Designing a minibinder against a Micrococcales thioesterase

The binder covers the thioesterase's N-terminal helix, which is rich in leucine and phenylalanine, and reaches onto neighbouring strands and loops. Several arginines border this oily surface. All structures and binding outcomes described here come from computational prediction, not from measurement.

Target sequence: MNLYFRLLLVLFGQRFRRGLNIHETDTTIFRVTVGDLDVYGHMNNGRYLTIMDLGRLRWLRRTGIFGRTRARGWAAVVAQQTVTYRRPLRVGQRFELRTRYLGSDDHGSYTEQTFVRRGNLHAHAVVRTKFLTRHDGPVVTDDLRALLDGDDLVVPDWVADWSASARSAAADSPS

Starting binder, 76 residues in three helices: DEELFEMFRLFKKQFEEFADKKIKSPKKKKEFLKELKKILDKMEEEYEQDLSEDEMEAAADYLQDRFEKLYFKFFQ

Predicted complex (target, then binder):
Amino acid sequence: MNLYFRLLLVLFGQRFRRGLNIHETDTTIFRVTVGDLDVYGHMNNGRYLTIMDLGRLRWLRRTGIFGRTRARGWAAVVAQQTVTYRRPLRVGQRFELRTRYLGSDDHGSYTEQTFVRRGNLHAHAVVRTKFLTRHDGPVVTDDLRALLDGDDLVVPDWVADWSASARSAAADSPS
Amino acid sequence: DEELFEMFRLFKKQFEEFADKKIKSPKKKKEFLKELKKILDKMEEEYEQDLSEDEMEAAADYLQDRFEKLYFKFFQ
């Protein structure tokens, strides 16, 4: 598995790319490899999630938020994510992963990620991320907002509805 | 920058361990690790240079392609 090499390339490239403000989109180009494929010859659905992790890391680093949160001992963890697959990606195809911040609420920070090839949407995702303190307690949203280089955004209604419904469904699960 | 070099060391160690577990032939294992070292050395060399964004993208594409070919050769 070559996830670690892709991580090295993300870190390699960061030195040469300009920083982003929180309202800008990060675009990273990837190529589908043989190791990414499922039994049907398409990029494995789980691989989308690992590639998305790399995109969010790059965005956090380019905005400076990664460094600021690390200085405070805060760690980012994925709490929820949704992915809609529209068109498959196949071996050898290049695609763009676009990563865009959507805003924060009391339940976390939201990021939109899209997989685009030749102007066509192949997959669309939203990720809810939480920051945890050194003691695994949640970072209060206003403390996170204080680290942003600009005004926070209003989380889109459908994203807030999705987040609330998914949290409610998880809380109702038998234990 | 110190984080990047830490990640180089970690990556190298993990792939050495992976090769120990997955490549039975001592000859093929030695060949794999030799070629992997060349790729990582080239990445470090490029990192130390004053590259434009276009040059960086070209270097990243080249390095990714070399690694994918190496991986395919030994794990296909």
């Amino acid at each position: 598995m070559n996830l670690y090499f892709r991580l090295l390339l993300v870190l390699f490239g960061q030195r040469f790319r300009r920083g982003l403000n929180i309202h800008e989109t990060d675009t990273t180009i990837f190529r589908v490899t043989v190791g990414d494929l499922d039994v049907y010859g398409h990029m494995n659905n789980g691989r989308y999630l690992t590639i998305m992790d790399l995109g969010r890391l790059r965005w956090l680093r380019r905005t400076g938020i990664f460094g600021r949160t690390r200085a405070r001992g805060w760690a980012a963890v994925v709490a929820q994510q949704t992915v809609t697959y529209r068109r498959p990606l196949r071996v050898g195809q290049r695609f763009e992963l676009r990563t865009r911040y959507l805003g924060s609420d009391d339940h976390g920070s939201y990021t939109e990620q899209t997989f685009v090839r030749r102007g066509n949407l192949h997959a669309h995702a939203v990720v809810r991320t939480k920051f945890l303190t050194r003691h695994d307690g949640p970072v209060v949203t206003d403390d996170l907002r204080a680290l942003l280089d600009g005004d926070d955004l209003v989380v889109p209604d459908w994203v807030a509805d999705w987040s609330a419904s998914a949290r409610s469904a998880a809380a109702d699960s038998p234990s | 920058d110190e984080e990047l070099f830490e990640m180089f060391r970690l990556f190298k160690k993990q792939f050495e361990e992976f090769a120990d577990k997955k490549i039975k032939s001592p000859k093929k294992k030695k060949e794999f690790l030799k070629e992997l070292k060349k790729i990582l050395d080239k990445m470090e060399e490029e990192y130390e240079q004053d590259l434009s964004e276009d040059e960086m993208e070209a270097a990243a594409d080249y390095l990714q392609d070399r690694f994918e070919k190496l991986y395919f050769k030994f794990f296909q």

At the start, the binder's helices surround the target's Phe5, Leu8, Leu9 and Phe12, with acidic side chains meeting arginines at the rim. Each trial alters the best design so far, called the parent.

Trial 1. With M56G and F67Y, both in helix 3, the design scores above the parent. Binder Met56 lies against the target's Phe12, Gly13, Phe16 and Arg17, whereas glycine only grazes the two phenylalanines. Tyr67 keeps the old ring's contact with target Phe5 but leaves Asn2. Binder Leu40 gains target Phe5 and binder Leu63 gains target Phe12, while binder Tyr71 loses target Met1. Removing the methionine may let the helices settle closer, though neither substitution is tested alone. Both are carried forward.

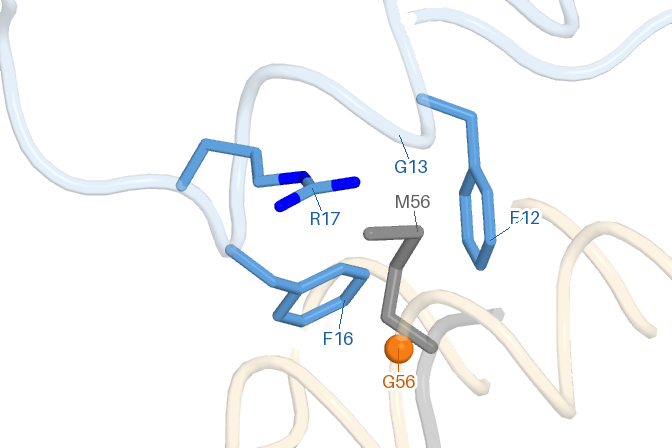
M56G with target Phe12, Gly13, Phe16 and Arg17, showing the old side chain in gray, the new in orange and the target's residues in blue. The close-ups each come from a single predicted structure, whose polar contacts are dashed; the text goes by what most predictions agree on, which may be fewer bonds.

Trial 2. M43F and E68S are predicted to bind worse than the parent. In helix 2, binder Met43 spans the target's Phe5, Leu8, Leu9 and Phe12. The stiffer phenylalanine misses Phe5, as binder Leu40 now does too. In helix 3, Ser68 gives up the glutamate's salt bridge to target Arg31. New hydrogen bonds from binder Gln64 to the target's backbone apparently fail to compensate, and the parent stays.

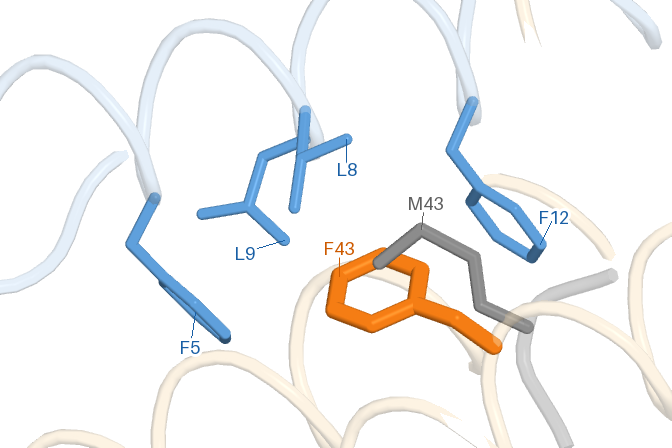
M43F beside target Phe5, Leu8, Leu9 and Phe12.

Trial 3. Y47V with E68W scores level with the parent and is not kept. At the end of helix 2, Val47 loses the tyrosine's packing against target Arg15 but retains Phe12 and a backbone hydrogen bond to Arg15. Trp68 trades the salt bridge for packing on the target's Arg31, Thr33 and Gly92. Either both positions tolerate these changes or their effects cancel.

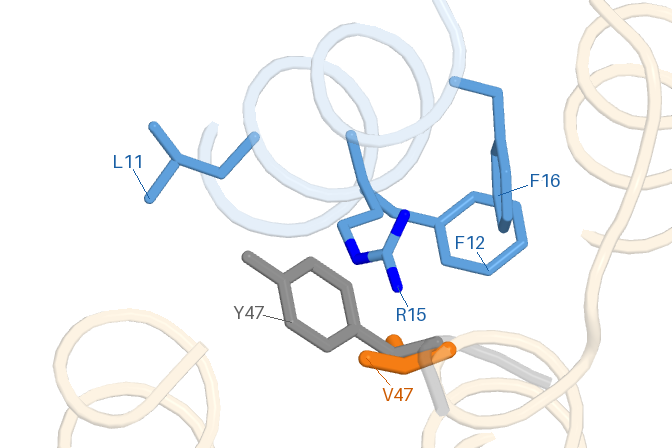
Y47V with the target's Leu11, Phe12, Arg15 and Phe16.

Trial 4. The pair F15D and E68L scores below the parent. Binder Phe15, in helix 1, has no steady target contact here, and aspartate adds a hydrogen bond to target Asn2. Leu68 rests on the target's Arg31 and Thr33 without a salt bridge, and binder Leu40 loses target Phe5. Since trial 3 drops that bridge at no net cost, suspicion falls on Asp15, which puts a charge where a ring may support the binder's core. Neither is kept.

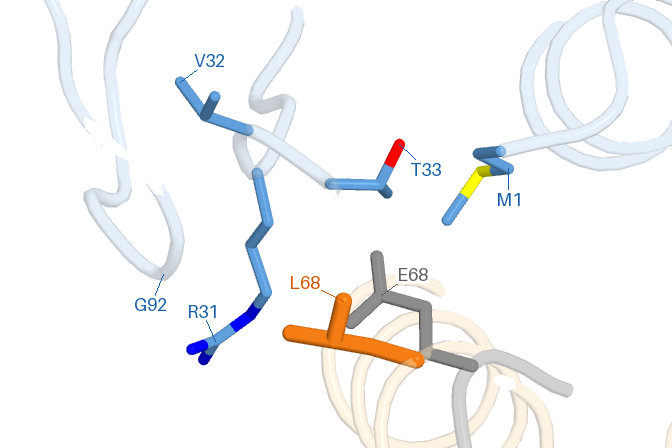
E68L near target Met1, Arg31, Val32, Thr33 and Gly92.

Trial 5. Combining F15N with Y47H gives a design predicted to bind worse, so the parent stands. Binder Asn15 only brushes target Asn2, while His47 reproduces the tyrosine's contacts with target Phe12 and Arg15. Binder Leu40 again loses target Phe5, and binder Met43 loses target Leu9. A polar residue at binder position 15 has now twice accompanied looser helix 2 packing, suggesting that the phenylalanine helps organize it.

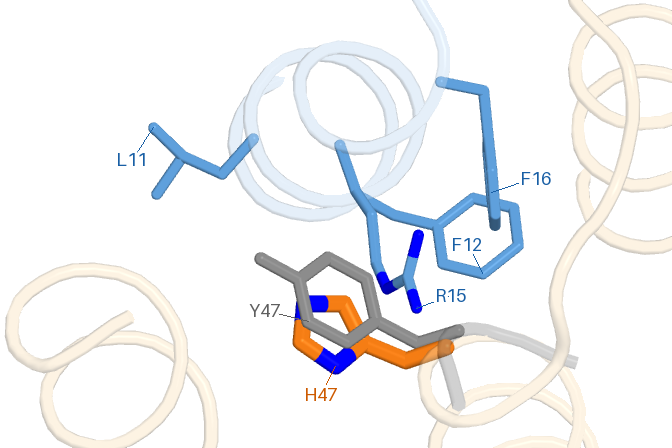
Y47H alongside target Leu11, Phe12, Arg15 and Phe16.

Trial 6. F11I and Q14S, both in helix 1, leave predicted binding about the same. Binder Ile11 covers the target's Tyr4 and Leu8 as the phenylalanine does, and Ser14 still meets Tyr4. Binder Asp1 gains a salt bridge to target Arg61. The smaller side chains seem adequate on this parent, but they bring no advantage and are not adopted.

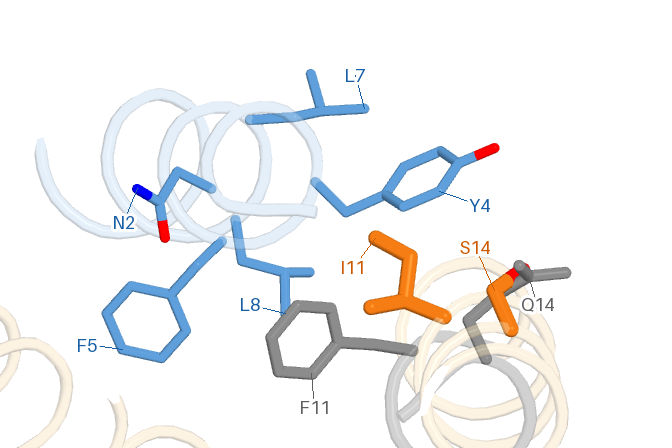
F11I and Q14S with target Asn2, Tyr4, Phe5, Leu7 and Leu8.

Trial 7. M43V together with L51W scores far below the parent and is set aside. No reliable bound arrangement emerges, so only the old contacts offer clues. Valine probably cannot match binder Met43's reach from target Phe5 to Phe12. Tryptophan may also crowd the spot where Leu51, in the binder's loop after helix 2, meets target Phe16. Either could be responsible.

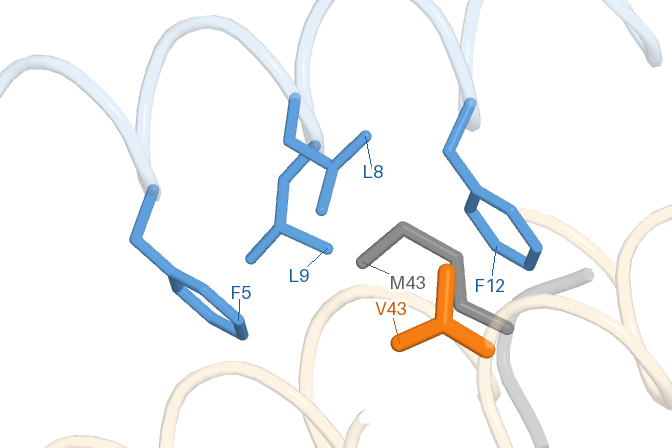
M43V and the target's Phe5, Leu8, Leu9 and Phe12.

Trial 8. I39K plus Y47L is predicted to bind far worse, and the parent remains. The modelled complex is too uncertain to show new contacts. In the parent, Ile39 of helix 2 presses on target Phe5, and Tyr47 on target Phe12 and Arg15. Because valine at binder position 47 is tolerated in trial 3, the likelier cause is the lysine, whose charge would land in an oily patch.

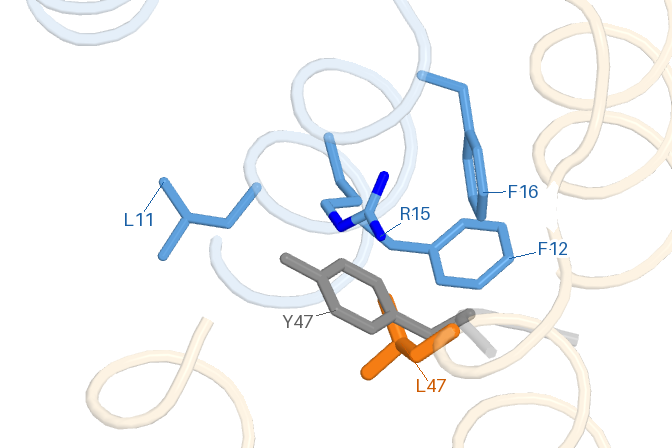
Y47L with target Leu11, Phe12, Arg15 and Phe16.

Trial 9. The design carrying F8A and A60Y scores far above the parent. In helix 3, Ala60 touches only target Phe12. Tyrosine extends to Leu9 and Ile29 as well and hydrogen-bonds to the Ile29 backbone, bridging the target's helix and strand. In helix 1, Ala8 keeps the phenylalanine's contact with target Leu8, which binder Leu4 now joins. Binder Phe32 gains target Met1. Filling space at position 60 while freeing it at position 8 plausibly improves the fit, though their shares cannot be separated. Both enter the new parent.

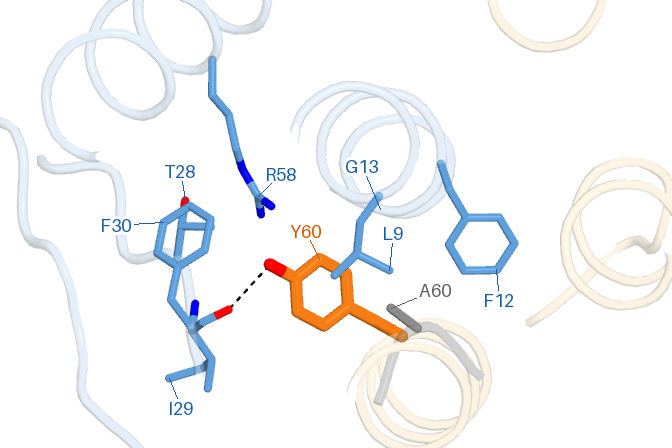
A60Y among target Leu9, Phe12, Gly13, Thr28, Ile29, Phe30 and Arg58.

Trial 10. F11V with L63F scores below this parent and is dropped. Binder Phe11 now covers the target's Tyr4, Leu7 and Leu8; valine loses Leu7 and picks up Phe5. In helix 3, Phe63 meets target Phe12 just as leucine does. Binder Phe15, which in this parent touches the target's Met1, Tyr4, Phe5 and Leu8, loses Tyr4 and Leu8, and binder Phe32 leaves target Met1. Helix 1 appears to shift.

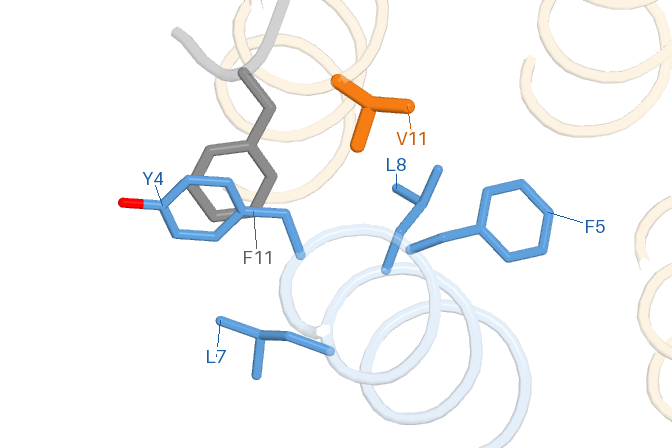
F11V beside target Tyr4, Phe5, Leu7 and Leu8.

Trial 11. F11V paired with D61E is predicted to bind worse, leaving the parent in place. In helix 3, Asp61 forms salt bridges with the target's Arg31 and Arg94, while the longer glutamate holds only Arg94. Around binder Val11, the contact changes of trial 10 recur, so the lost bridge need not explain the decline.

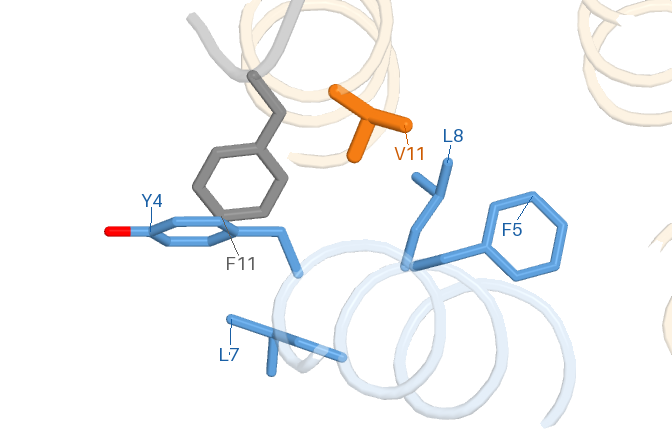
F11V with the target's Tyr4, Phe5, Leu7 and Leu8.

Trial 12. F11V and D41S together score below the parent and are not kept. Binder position 41, in helix 2, has no steady target contact as either residue. Val11 again misses target Leu7, and binder Phe15 and Phe32 lose the same contacts as before. The shared valine is the probable cause in trials 10 to 12. It may be too small to hold helix 1 in position, although the slightly larger isoleucine sufficed on the earlier parent.

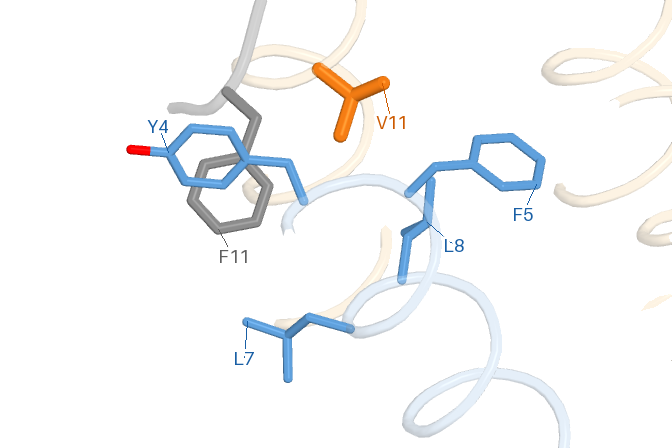
F11V near target Tyr4, Phe5, Leu7 and Leu8.

Trial 13. With F11M and F18L, both in helix 1, the design is predicted to bind far worse. Binder Met11 keeps target Tyr4 and Leu8 but not Leu7, and Leu18 retains the ring's contact with target Met1. Across the interface, binder Tyr60 loses target Phe12, and binder Gln64 loses its hydrogen bond to target Ile29 and its packing on Arg31. Removing both rings may disturb how the whole bundle sits; the local contacts hardly explain so large a fall. The parent stays.

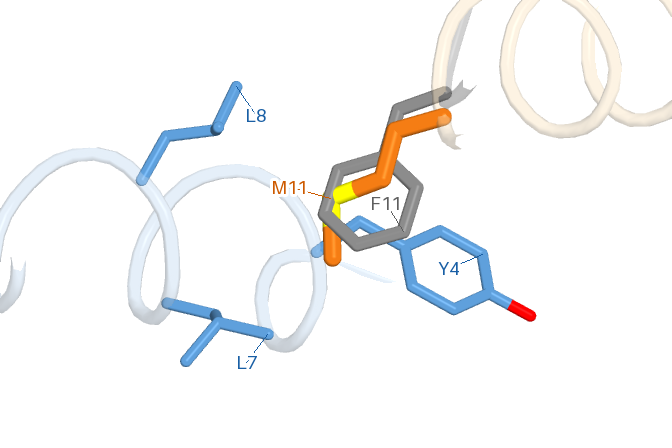
F11M against target Tyr4, Leu7 and Leu8.

Trial 14. Y60F and E68S score about even with the parent, which is retained. Binder Phe60 touches the target's Leu9 and Thr28, giving up Phe12, Ile29 and the backbone hydrogen bond. Ser68 again lacks the salt bridge to target Arg31. Aromatic bulk at position 60 therefore seems to matter more than the hydroxyl. The tolerance of Ser68 also points to M43F as the likelier liability in trial 2.

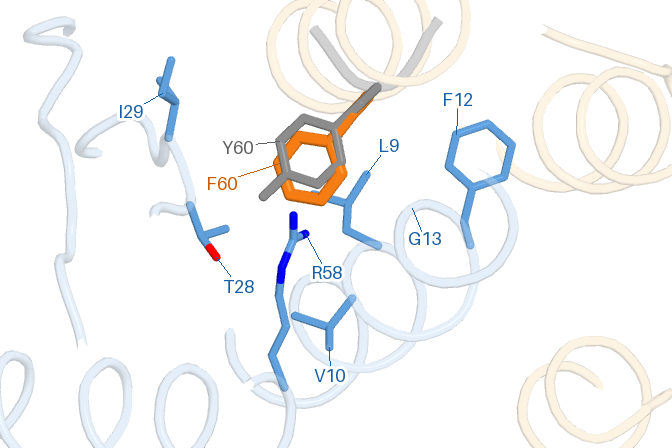
Y60F with target Leu9, Val10, Phe12, Gly13, Thr28, Ile29 and Arg58.

Trial 15. F15L combined with Y47W scores far below the parent and is discarded. Binder Leu15 keeps target Met1 but loses Tyr4, Phe5 and Leu8, while Trp47 preserves the tyrosine's contacts. Binder Phe32 and Leu40 also come away from the target's Met1 and Phe5, respectively. The losses cluster around binder position 15, suggesting that hydrophobicity alone cannot replace its ring, though the tryptophan may contribute.

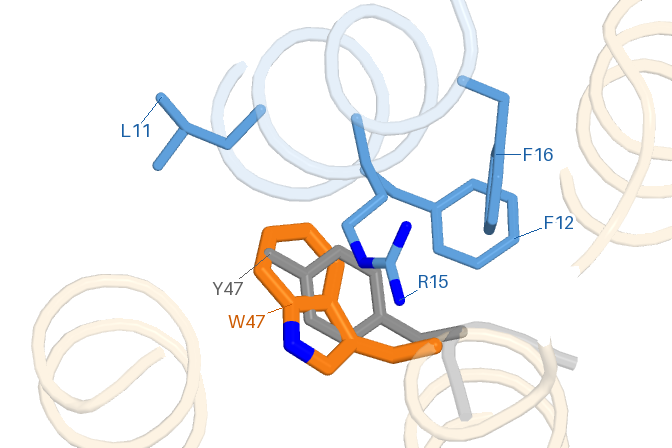
Y47W beside target Leu11, Phe12, Arg15 and Phe16.

Trial 16. F32Y and Y67D are predicted to bind worse, and neither is adopted. In helix 2, Tyr32 loses the phenylalanine's contact with target Met1. In this parent, Tyr67 covers the target's Met1, Asn2 and Phe5 and hydrogen-bonds to Asn2; aspartate keeps only Phe5. Binder Phe15 and Phe18 move from target Met1 to Asn2. Added polarity probably loosens the aromatic cluster around the target's N-terminus.

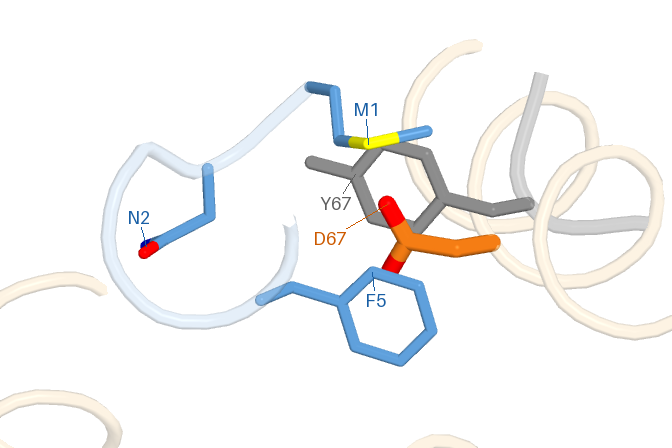
Y67D with target Met1, Asn2 and Phe5.

The best design overall comes from trial 9 and carries F8A, M56G, A60Y and F67Y. It is predicted to bind far better than the start, with a confidently modelled interface.

Final sequence: DEELFEMARLFKKQFEEFADKKIKSPKKKKEFLKELKKILDKMEEEYEQDLSEDEGEAAYDYLQDRYEKLYFKFFQ

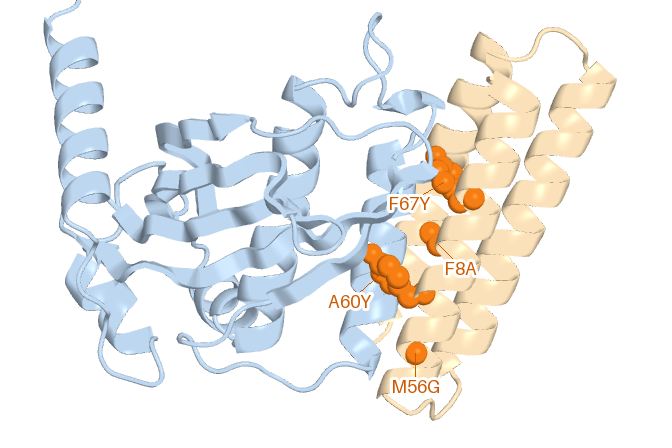
The final complex, with the target pale blue, the binder pale orange and side chains that differ from the start as orange spheres.

For this target, the predictions favor a hydrophobic sleeve around the N-terminal helix. Binder Phe11, Phe15, Phe18, Phe32 and Tyr67 supply rings around the target's Met1 through Leu8. Binder Ile39 and Leu40 cover target Phe5, and the long, flexible Met43 extends from there to Phe12. An aromatic residue at binder position 60 is favored beside target Leu9 and the strand, where binder Gln64 adds backbone hydrogen bonds. Small residues suit binder positions 8 and 56, though each is tested only with a partner.

At the rim, binder acids complement the target's arginines: Glu3 meets Arg61, Glu53 and Glu57 meet Arg17, and Asp61 meets Arg31 and Arg94. Binder position 68 appears permissive, and positions 14 and 47 each accept a smaller residue in one pairing. Since every trial changes two residues, the cautions are inferences. The predictions argue against polar or charged residues at binder positions 15, 39 and 67, leucine at 15, valine or methionine at 11, and replacing Met43 with a shorter or stiffer side chain.